# Mutating an antibody against an Rrf2 family regulator

The target is an Rrf2 family transcriptional regulator from Paenibacillus, possibly just one domain of it. The site spans several helices and the neighbouring strands and loops, mixing hydrophobic side chains, exposed backbone and arginines.

Target sequence: MTTPGNQHPSTPKRLGYALQTLILLSRHQDGVCPSCNMAESIESQAALLRRILARLASHGLVEAKEGRDGGYRLAKPPEAITIADVYVAMQVEEPLTRGLIDSTSSGMFGQEMQAVFAGLTEDLERRLLDGLRRQTVADLIRSLECHTRAAR

Starting antibody Fv, numbered sequentially along each chain: VH: QVQLQESGPGLVKPSETLSLTCTVSGGSISGVFLSWIRQPPGKGLEWIGYIFSSEITSYNPSLKSRVTISVDTAKNQFSLNLNSVTAADTAVYYCARVLWIYSRSKGEIELKPVWGQGTPVTVSS VL: DIVMTQSPLSLPVTPGEPASMSCRSSQSLLDEFGNQYLDWYLQKPGQSPQLLIYLASNRASGVSDRFSGSGSGTNFTLKISRVEAEDVGVYYCMQDLEDPVTFGPGTKVDIK

In silico complex, binder last:
Amino acid sequence: MTTPGNQHPSTPKRLGYALQTLILLSRHQDGVCPSCNMAESIESQAALLRRILARLASHGLVEAKEGRDGGYRLAKPPEAITIADVYVAMQVEEPLTRGLIDSTSSGMFGQEMQAVFAGLTEDLERRLLDGLRRQTVADLIRSLECHTRAAR
Amino acid sequence: QVQLQESGPGLVKPSETLSLTCTVSGGSISGVFLSWIRQPPGKGLEWIGYIFSSEITSYNPSLKSRVTISVDTAKNQFSLNLNSVTAADTAVYYCARVLWIYSRSKGEIELKPVWGQGTPVTVSS
Amino acid sequence: DIVMTQSPLSLPVTPGEPASMSCRSSQSLLDEFGNQYLDWYLQKPGQSPQLLIYLASNRASGVSDRFSGSGSGTNFTLKISRVEAEDVGVYYCMQDLEDPVTFGPGTKVDIK
Repeated sequence: MTTPGNQHPSTPKRLGYALQTLILLSRHQDGVCPSCNMAESIESQAALLRRILARLASHGLVEAKEGRDGGYRLAKPPEAITIADVYVAMQVEEPLTRGLIDSTSSGMFGQEMQAVFAGLTEDLERRLLDGLRRQTVADLIRSLECHTRAAR
Repeated sequence: QVQLQESGPGLVKPSETLSLTCTVSGGSISGVFLSWIRQPPGKGLEWIGYIFSSEITSYNPSLKSRVTISVDTAKNQFSLNLNSVTAADTAVYYCARVLWIYSRSKGEIELKPVWGQGTPVTVSS
Repeated sequence: DIVMTQSPLSLPVTPGEPASMSCRSSQSLLDEFGNQYLDWYLQKPGQSPQLLIYLASNRASGVSDRFSGSGSGTNFTLKISRVEAEDVGVYYCMQDLEDPVTFGPGTKVDIK
């Protein structure tokens, strides 16, 4: 944990990088991304990109095929990939959840509060996932296309 | 069957640019990691860098000031340019194509690298 | 950069016997998803490297079950349960947790 060599992002940035990766793959499958700067943002995290692609593949959100038409591509249409799917695949640790558990002591009351907070955090996680299931990668692509046209 | 083949001059003069091309047959170069690795005579392997999706690059810091990896999608090829070579750049150069593949029979992902056969390059006057 | 070391550097073997070699990294190879980004390659004489083990313990497709990988954090082991003549070559460990991707110096396996 405190070693100088720890390079693990412990933040929810993984979700954002995964979503950008899926958008990048969708656009390259469909042709040109005329004003996309997300390649530059992802480039500084190239090692993380490799691990994110492997994780997305293991959850069936991307596929990689051998042969003529191989390479990474979306395994489902972007309309069928919910943000919740990506959230679960990325194992995002919710900071509020961590803070609730970490605030408790080891005494009897602290142990009782850990159980109470575990229930609260499960409920919060469920509600978050329910909200994230209402949005898809396609929604993000449409939003990006709207912003791109507005900028020019 | 995806196959990779390196090509380029086997002899390069010091201070010149080493240019190699990897031709990919039977597979896409879009959406995969395309890498260059080298092996000096009688020594181990040294990673040079990779390019993903024709845009995202990562280079070994020891070579970064001299190296460029690029893609030619029309020819299904990717290339290595290494500037200002010296005798220390004498090596066998390999290209590789790397991706994770979902195996339906195992129900899990697998790492599937494909390497070229390697091309020897000598830097000598 | 993550420095990779291997021991022994030279490993004479007799066919039919087991063999074992180790790889050490200067930093933990564990990623945020619980995977150990350590791969093993075999380079047979005159050939390009071929993948044997990925993510520390998974055999690549087509690799004999005589090969097994284990270890975690900074210490990794490759074992061959029964050495065969075609196993001769140099065994490299490689980390691809972070760039630059780095290889160990290799363990040269030869028949006695």

All structures here are predictions, and every verdict on binding is computed from them, not measured. Each trial mutates the incumbent, the best design so far, and is compared with it.

## Trial 1

Problem: What does heavy-chain isoleucine 101 to methionine do in CDR-H3?

Solution: Computed binding holds level, so the incumbent stays. The longer, flexible methionine keeps isoleucine's contacts with target Ala64 and Glu66 and adds Lys65, to no evident benefit.

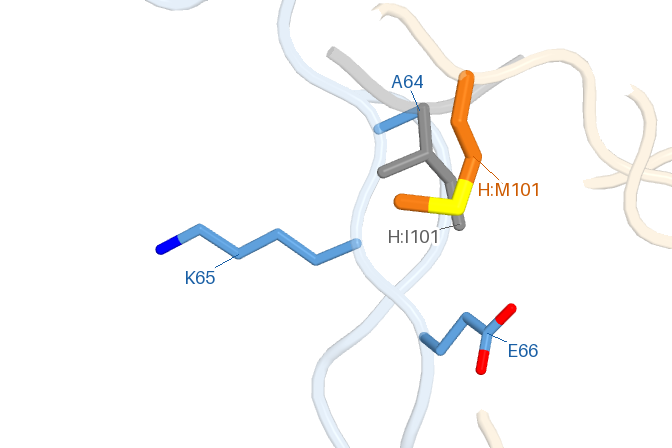
Heavy-chain isoleucine 101 to methionine beside target Ala64, Lys65 and Glu66, with the old side chain gray, the new one orange and target residues blue. Throughout, dashed lines are the polar contacts of just the one model drawn; the text counts only contacts that most of the models share.

## Trial 2

Problem: How do heavy-chain leucine 99 to proline and light-chain leucine 30 to threonine fare together?

Solution: The predicted effect is neutral, and neither is kept. Pro99 gives up leucine's packing against target Ala64, Gly71 and Tyr72, while Thr30 loses a faint touch on target His8. Hydrogen bonds shift elsewhere, and new ones from heavy-chain Arg97 and Tyr102 may compensate.

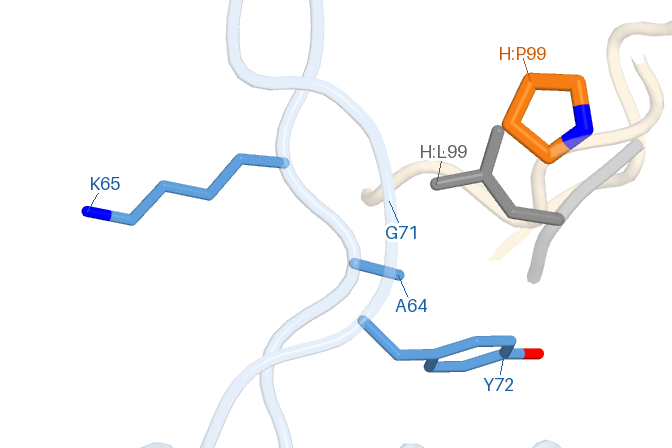
Heavy-chain leucine 99 to proline, with target Ala64, Lys65, Gly71 and Tyr72.

## Trial 3

Problem: What follows from heavy-chain glycine 31 to asparagine with heavy-chain isoleucine 109 to leucine?

Solution: Computed binding goes up, and the pair enters the incumbent. In CDR-H1, Asn31 keeps glycine's backbone hydrogen bond to target Tyr72, adds bonds to His28 and the Tyr72 backbone, and rests against both residues and Leu25. Leu109 retains target Ala54 but loses Ser58. The amide's contacts could help, but the paired change leaves the credit unassigned.

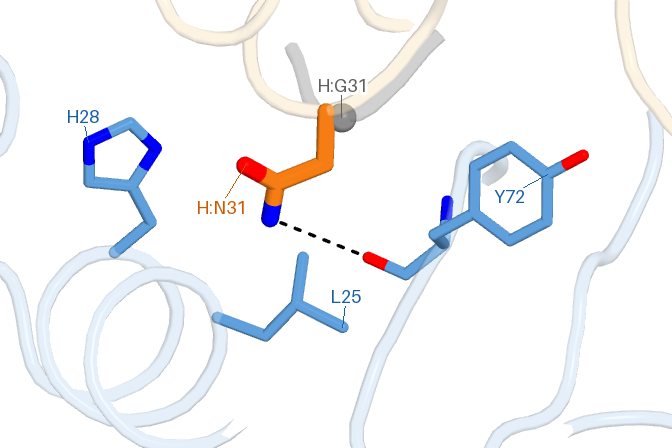
Heavy-chain glycine 31 to asparagine, with target Leu25, His28 and Tyr72.

## Trial 4

Problem: What happens with heavy-chain valine 32 to leucine and light-chain glutamate 32 to lysine?

Solution: The pair is inferior by the score and is dropped. Leucine, like valine, meets target Gly71. In CDR-L1, lysine forfeits glutamate's salt bridges to target Arg14 and Arg51 and puts positive charge near Arg14, though it bonds to the Gln91 backbone. Light-chain Asp31 also loses its Arg51 bridge. Charge reversal is the likelier cause.

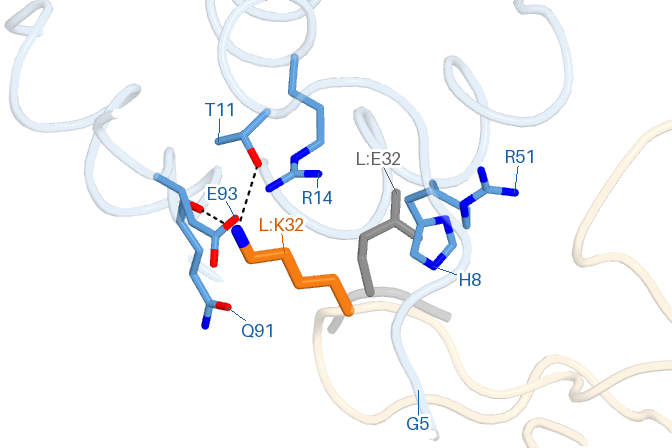
Light-chain glutamate 32 to lysine, with target residues including Arg14, Arg51 and Gln91.

## Trial 5

Problem: How does the design respond to heavy-chain isoleucine 56 to aspartate plus light-chain leucine 97 to phenylalanine?

Solution: The predicted effect is negative, so both are discarded. Ile56 in CDR-H2 lies against target Ile42 and Leu49, whereas aspartate moves to Met38 and Ala39, bonding to the latter's backbone. Phe97 preserves leucine's contacts with target Arg51, but light-chain Asp31 loses its bridge there. A carboxylate probably suits the hydrophobic patch poorly, although either mutation could contribute.

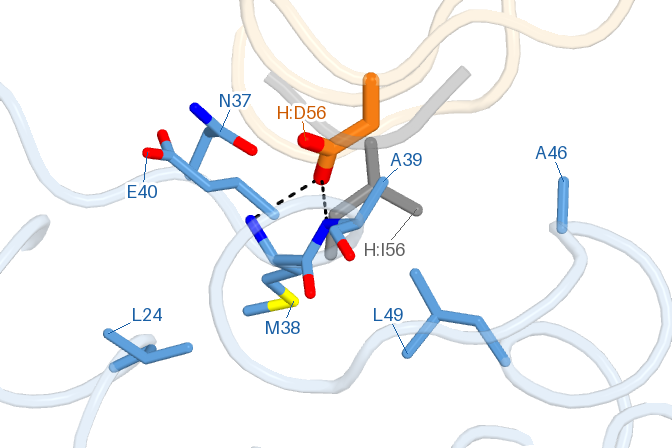
Heavy-chain isoleucine 56 to aspartate, with target residues including Met38, Ala39 and Leu49.

## Trial 6

Problem: What comes of heavy-chain glutamate 55 to tyrosine?

Solution: It ties with the incumbent by the score and is set aside. Glutamate touches only target Ala39, while the ring also reaches Leu24 and Cys33. The contacts do not explain why broader packing brings no gain.

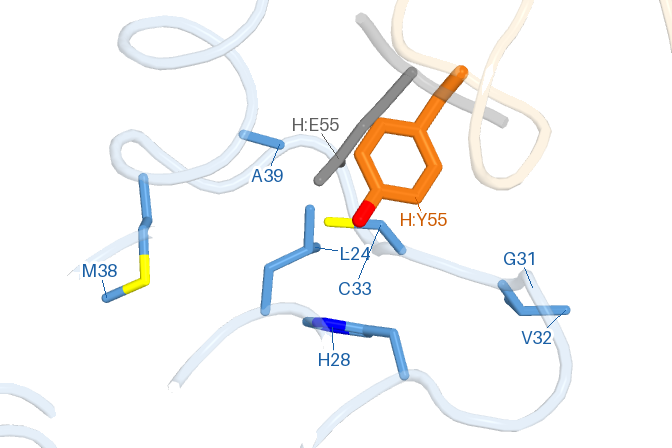
Heavy-chain glutamate 55 to tyrosine, with target residues including Leu24, Cys33 and Ala39.

## Trial 7

Problem: What is the effect of heavy-chain asparagine 31 to phenylalanine?

Solution: Computed binding is about the same, and asparagine stays. The ring covers target Leu25, His28 and Tyr72, and the backbone bond to Tyr72 survives. The amide's hydrogen bonds disappear, suggesting they are dispensable or offset by aromatic packing.

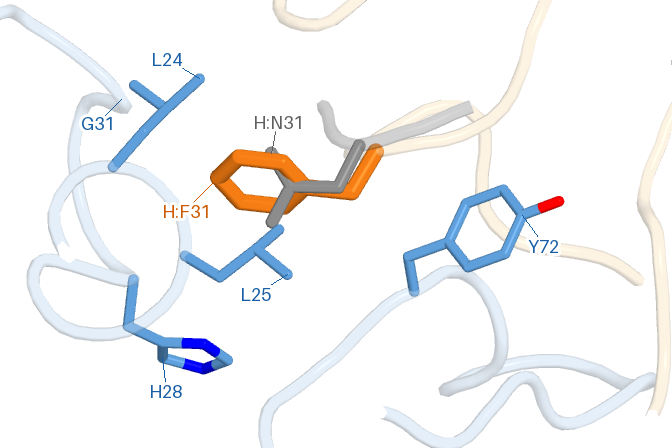
Heavy-chain asparagine 31 to phenylalanine, with target residues including Leu25, His28 and Tyr72.

## Trial 8

Problem: Where do heavy-chain tyrosine 50 to phenylalanine and heavy-chain serine 53 to isoleucine lead?

Solution: This design is superior by the score and becomes the incumbent. Lacking the hydroxyl, Phe50 loses tyrosine's hydrogen bond and packing with target Arg50 but stays against Ala46. Ile53 settles on target Leu24 and His28, which serine only grazes. A more hydrophobic CDR-H2 plausibly fits this surface better, though neither mutation is tested alone.

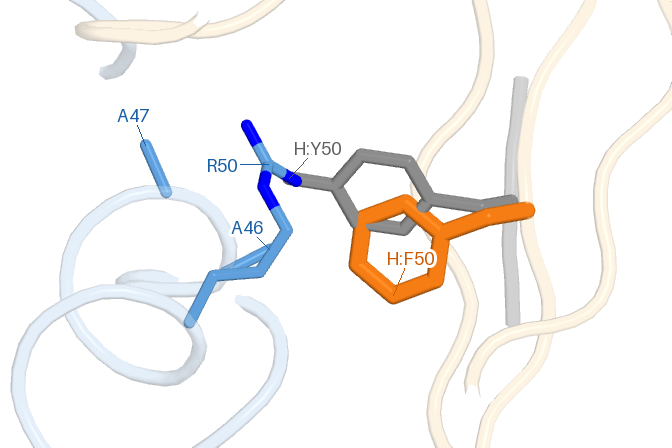
Heavy-chain tyrosine 50 to phenylalanine, with target Ala46, Ala47 and Arg50.

## Trial 9

Problem: What about heavy-chain asparagine 31 to glycine with light-chain glutamate 98 to aspartate?

Solution: The predicted effect is negligible, and the incumbent stands. Glycine sheds asparagine's side-chain contacts with target Gly70, Gly71 and Tyr72 but keeps the backbone bond to Tyr72. Either acid only brushes the target, around Ala47. This casts doubt on Asn31 as the source of the gain in trial 3.

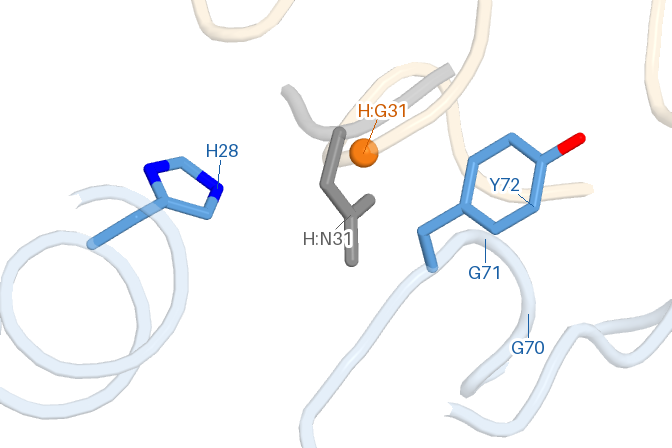
Heavy-chain asparagine 31 to glycine, with target His28, Gly70, Gly71 and Tyr72.

## Trial 10

Problem: How does CDR-H1 respond to heavy-chain glycine 26 to proline and heavy-chain serine 30 to proline?

Solution: Computed binding hardly moves, so neither is adopted. Pro26 leans on target Arg68, where glycine only skims Gly67. Pro30 trades serine's backbone bond to target His28 for contact with Gly70. Heavy-chain Ser28 gains bonds to target Asp69 while heavy-chain Asn31 loses packing, so the changes may cancel.

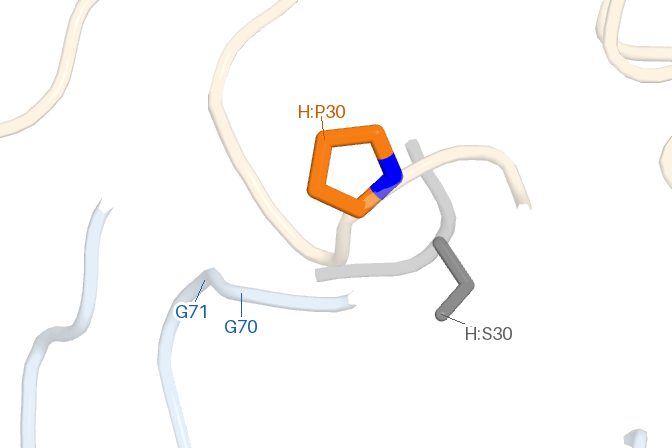
Heavy-chain serine 30 to proline near target Gly70 and Gly71, with the old binder laid onto the new pose.

## Trial 11

Problem: What results from heavy-chain isoleucine 56 to valine and heavy-chain leucine 109 to isoleucine?

Solution: The two designs are comparable by the score, and the incumbent remains. The shorter valine loosens isoleucine's packing on target Ala39, Ile42, Glu43 and Leu49. Either residue at 109 touches target Ala54. Together with trial 5, this suggests that hydrophobic character matters more than exact size at 56.

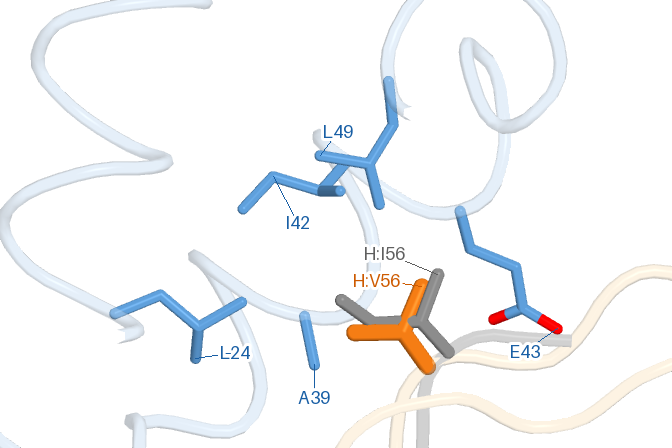
Heavy-chain isoleucine 56 to valine, with target Leu24, Ala39, Ile42, Glu43 and Leu49.

## Trial 12

Problem: Does heavy-chain asparagine 31 to aspartate alter the prediction?

Solution: Computed binding is essentially unchanged, and aspartate is not kept. Unable to donate hydrogen bonds, its side chain loses those to the target Gly70 and Tyr72 backbone but forms one with His28. Packing on Gly71 and Tyr72 persists. Every residue tried here shares the backbone bond to Tyr72, which may explain the tolerance.

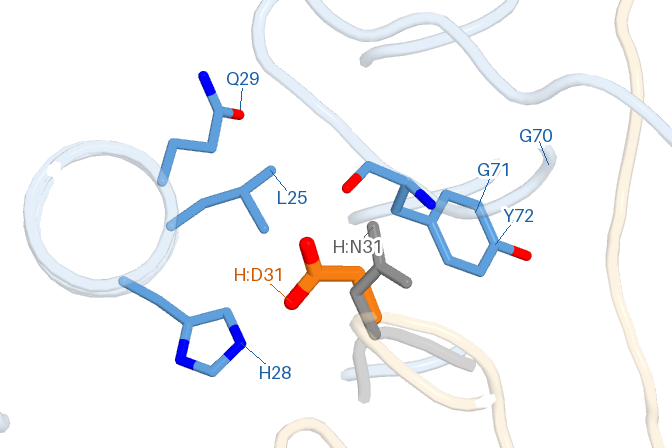
Heavy-chain asparagine 31 to aspartate, with target residues including His28, Gly70, Gly71 and Tyr72.

## Trial 13

Problem: How do light-chain aspartate 31 to glutamate and light-chain phenylalanine 33 to serine perform?

Solution: Computed binding goes down, and both are rejected. The salt bridges from light-chain positions 31 and 32 switch from target Arg51 to Arg14. Small, polar serine cannot reproduce phenylalanine's packing against target Arg14, Arg55 and Met90. Either loss could account for the decline.

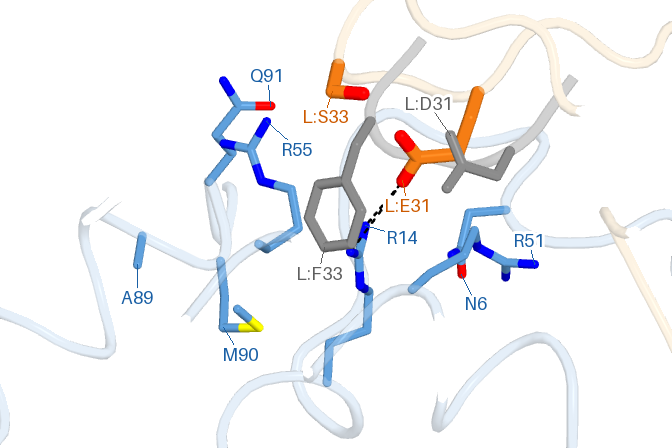
Light-chain phenylalanine 33 to serine and aspartate 31 to glutamate, with target residues including Arg14, Arg51, Arg55 and Met90.

## Trial 14

Problem: What does heavy-chain tryptophan 100 to phenylalanine do?

Solution: The predicted effect is positive, giving a new incumbent. Both residues sit against target Ala54 and bond through their backbone to Tyr72. Nearby, heavy-chain Ile101 gains target Lys65 while heavy-chain Leu99 loses target Glu66. The smaller ring may seat CDR-H3 better, but the contacts offer no clear explanation.

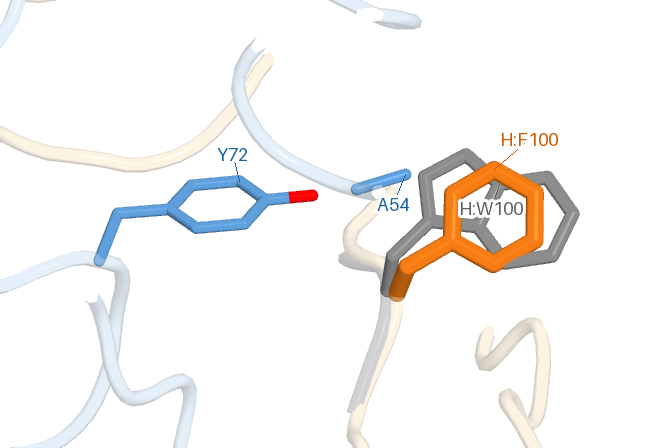
Heavy-chain tryptophan 100 to phenylalanine, with target Ala54 and Tyr72.

## Trial 15

Problem: How does light-chain aspartate 99 to glutamate fare in CDR-L3?

Solution: The mutant is inferior by the score, so aspartate stays. Aspartate touches target Ala47 and forms a salt bridge with Arg50. Glutamate, one carbon longer, instead bonds to the backbone of Ala46 and Ala47. The charge is conserved, so the lost bridge probably reflects unsuitable reach.

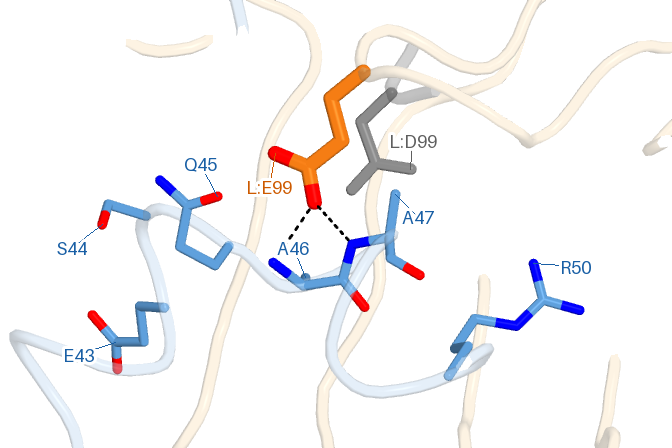
Light-chain aspartate 99 to glutamate, with target residues including Ala46, Ala47 and Arg50.

## What this target wants

The best design is the incumbent from trial 14, carrying heavy-chain Asn31, Phe50, Ile53, Phe100 and Leu109. It is far superior to the start by the score, and its predicted interface is moderately confident.

Final sequence: VH: QVQLQESGPGLVKPSETLSLTCTVSGGSISNVFLSWIRQPPGKGLEWIGFIFISEITSYNPSLKSRVTISVDTAKNQFSLNLNSVTAADTAVYYCARVLFIYSRSKGELELKPVWGQGTPVTVSS VL: DIVMTQSPLSLPVTPGEPASMSCRSSQSLLDEFGNQYLDWYLQKPGQSPQLLIYLASNRASGVSDRFSGSGSGTNFTLKISRVEAEDVGVYYCMQDLEDPVTFGPGTKVDIK

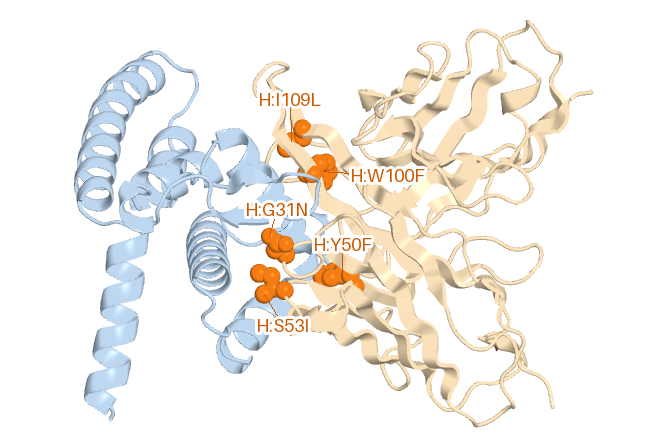
The whole final complex, with the target pale blue, the binder pale orange and side chains that differ from the start as orange spheres.

On the heavy chain, the predictions favor hydrophobic side chains. Phe33 and Phe52, never mutated, cover target Leu49, Leu53 and Tyr72. Phe50 and Ile53, favored as a pair, meet target Ala46, Leu24 and His28, while Ile56 covers target Ile42 and Leu49. Phenylalanine is preferred to tryptophan at 100, against target Ala54. Heavy-chain position 31 bonds to target Tyr72 through its backbone and accepts varied side chains.

On the light chain, the predictions favor well-placed acids: Asp31 and Glu32 facing target Arg51, and Asp99 facing target Arg50, with aromatic Phe33 against target Arg14, Arg55 and Met90. They argue against lengthening Asp99 and, on evidence from paired mutations, against positive charge near target Arg14, shrinking light-chain Phe33, disturbing the Arg51 bridges or placing an acid at heavy-chain 56.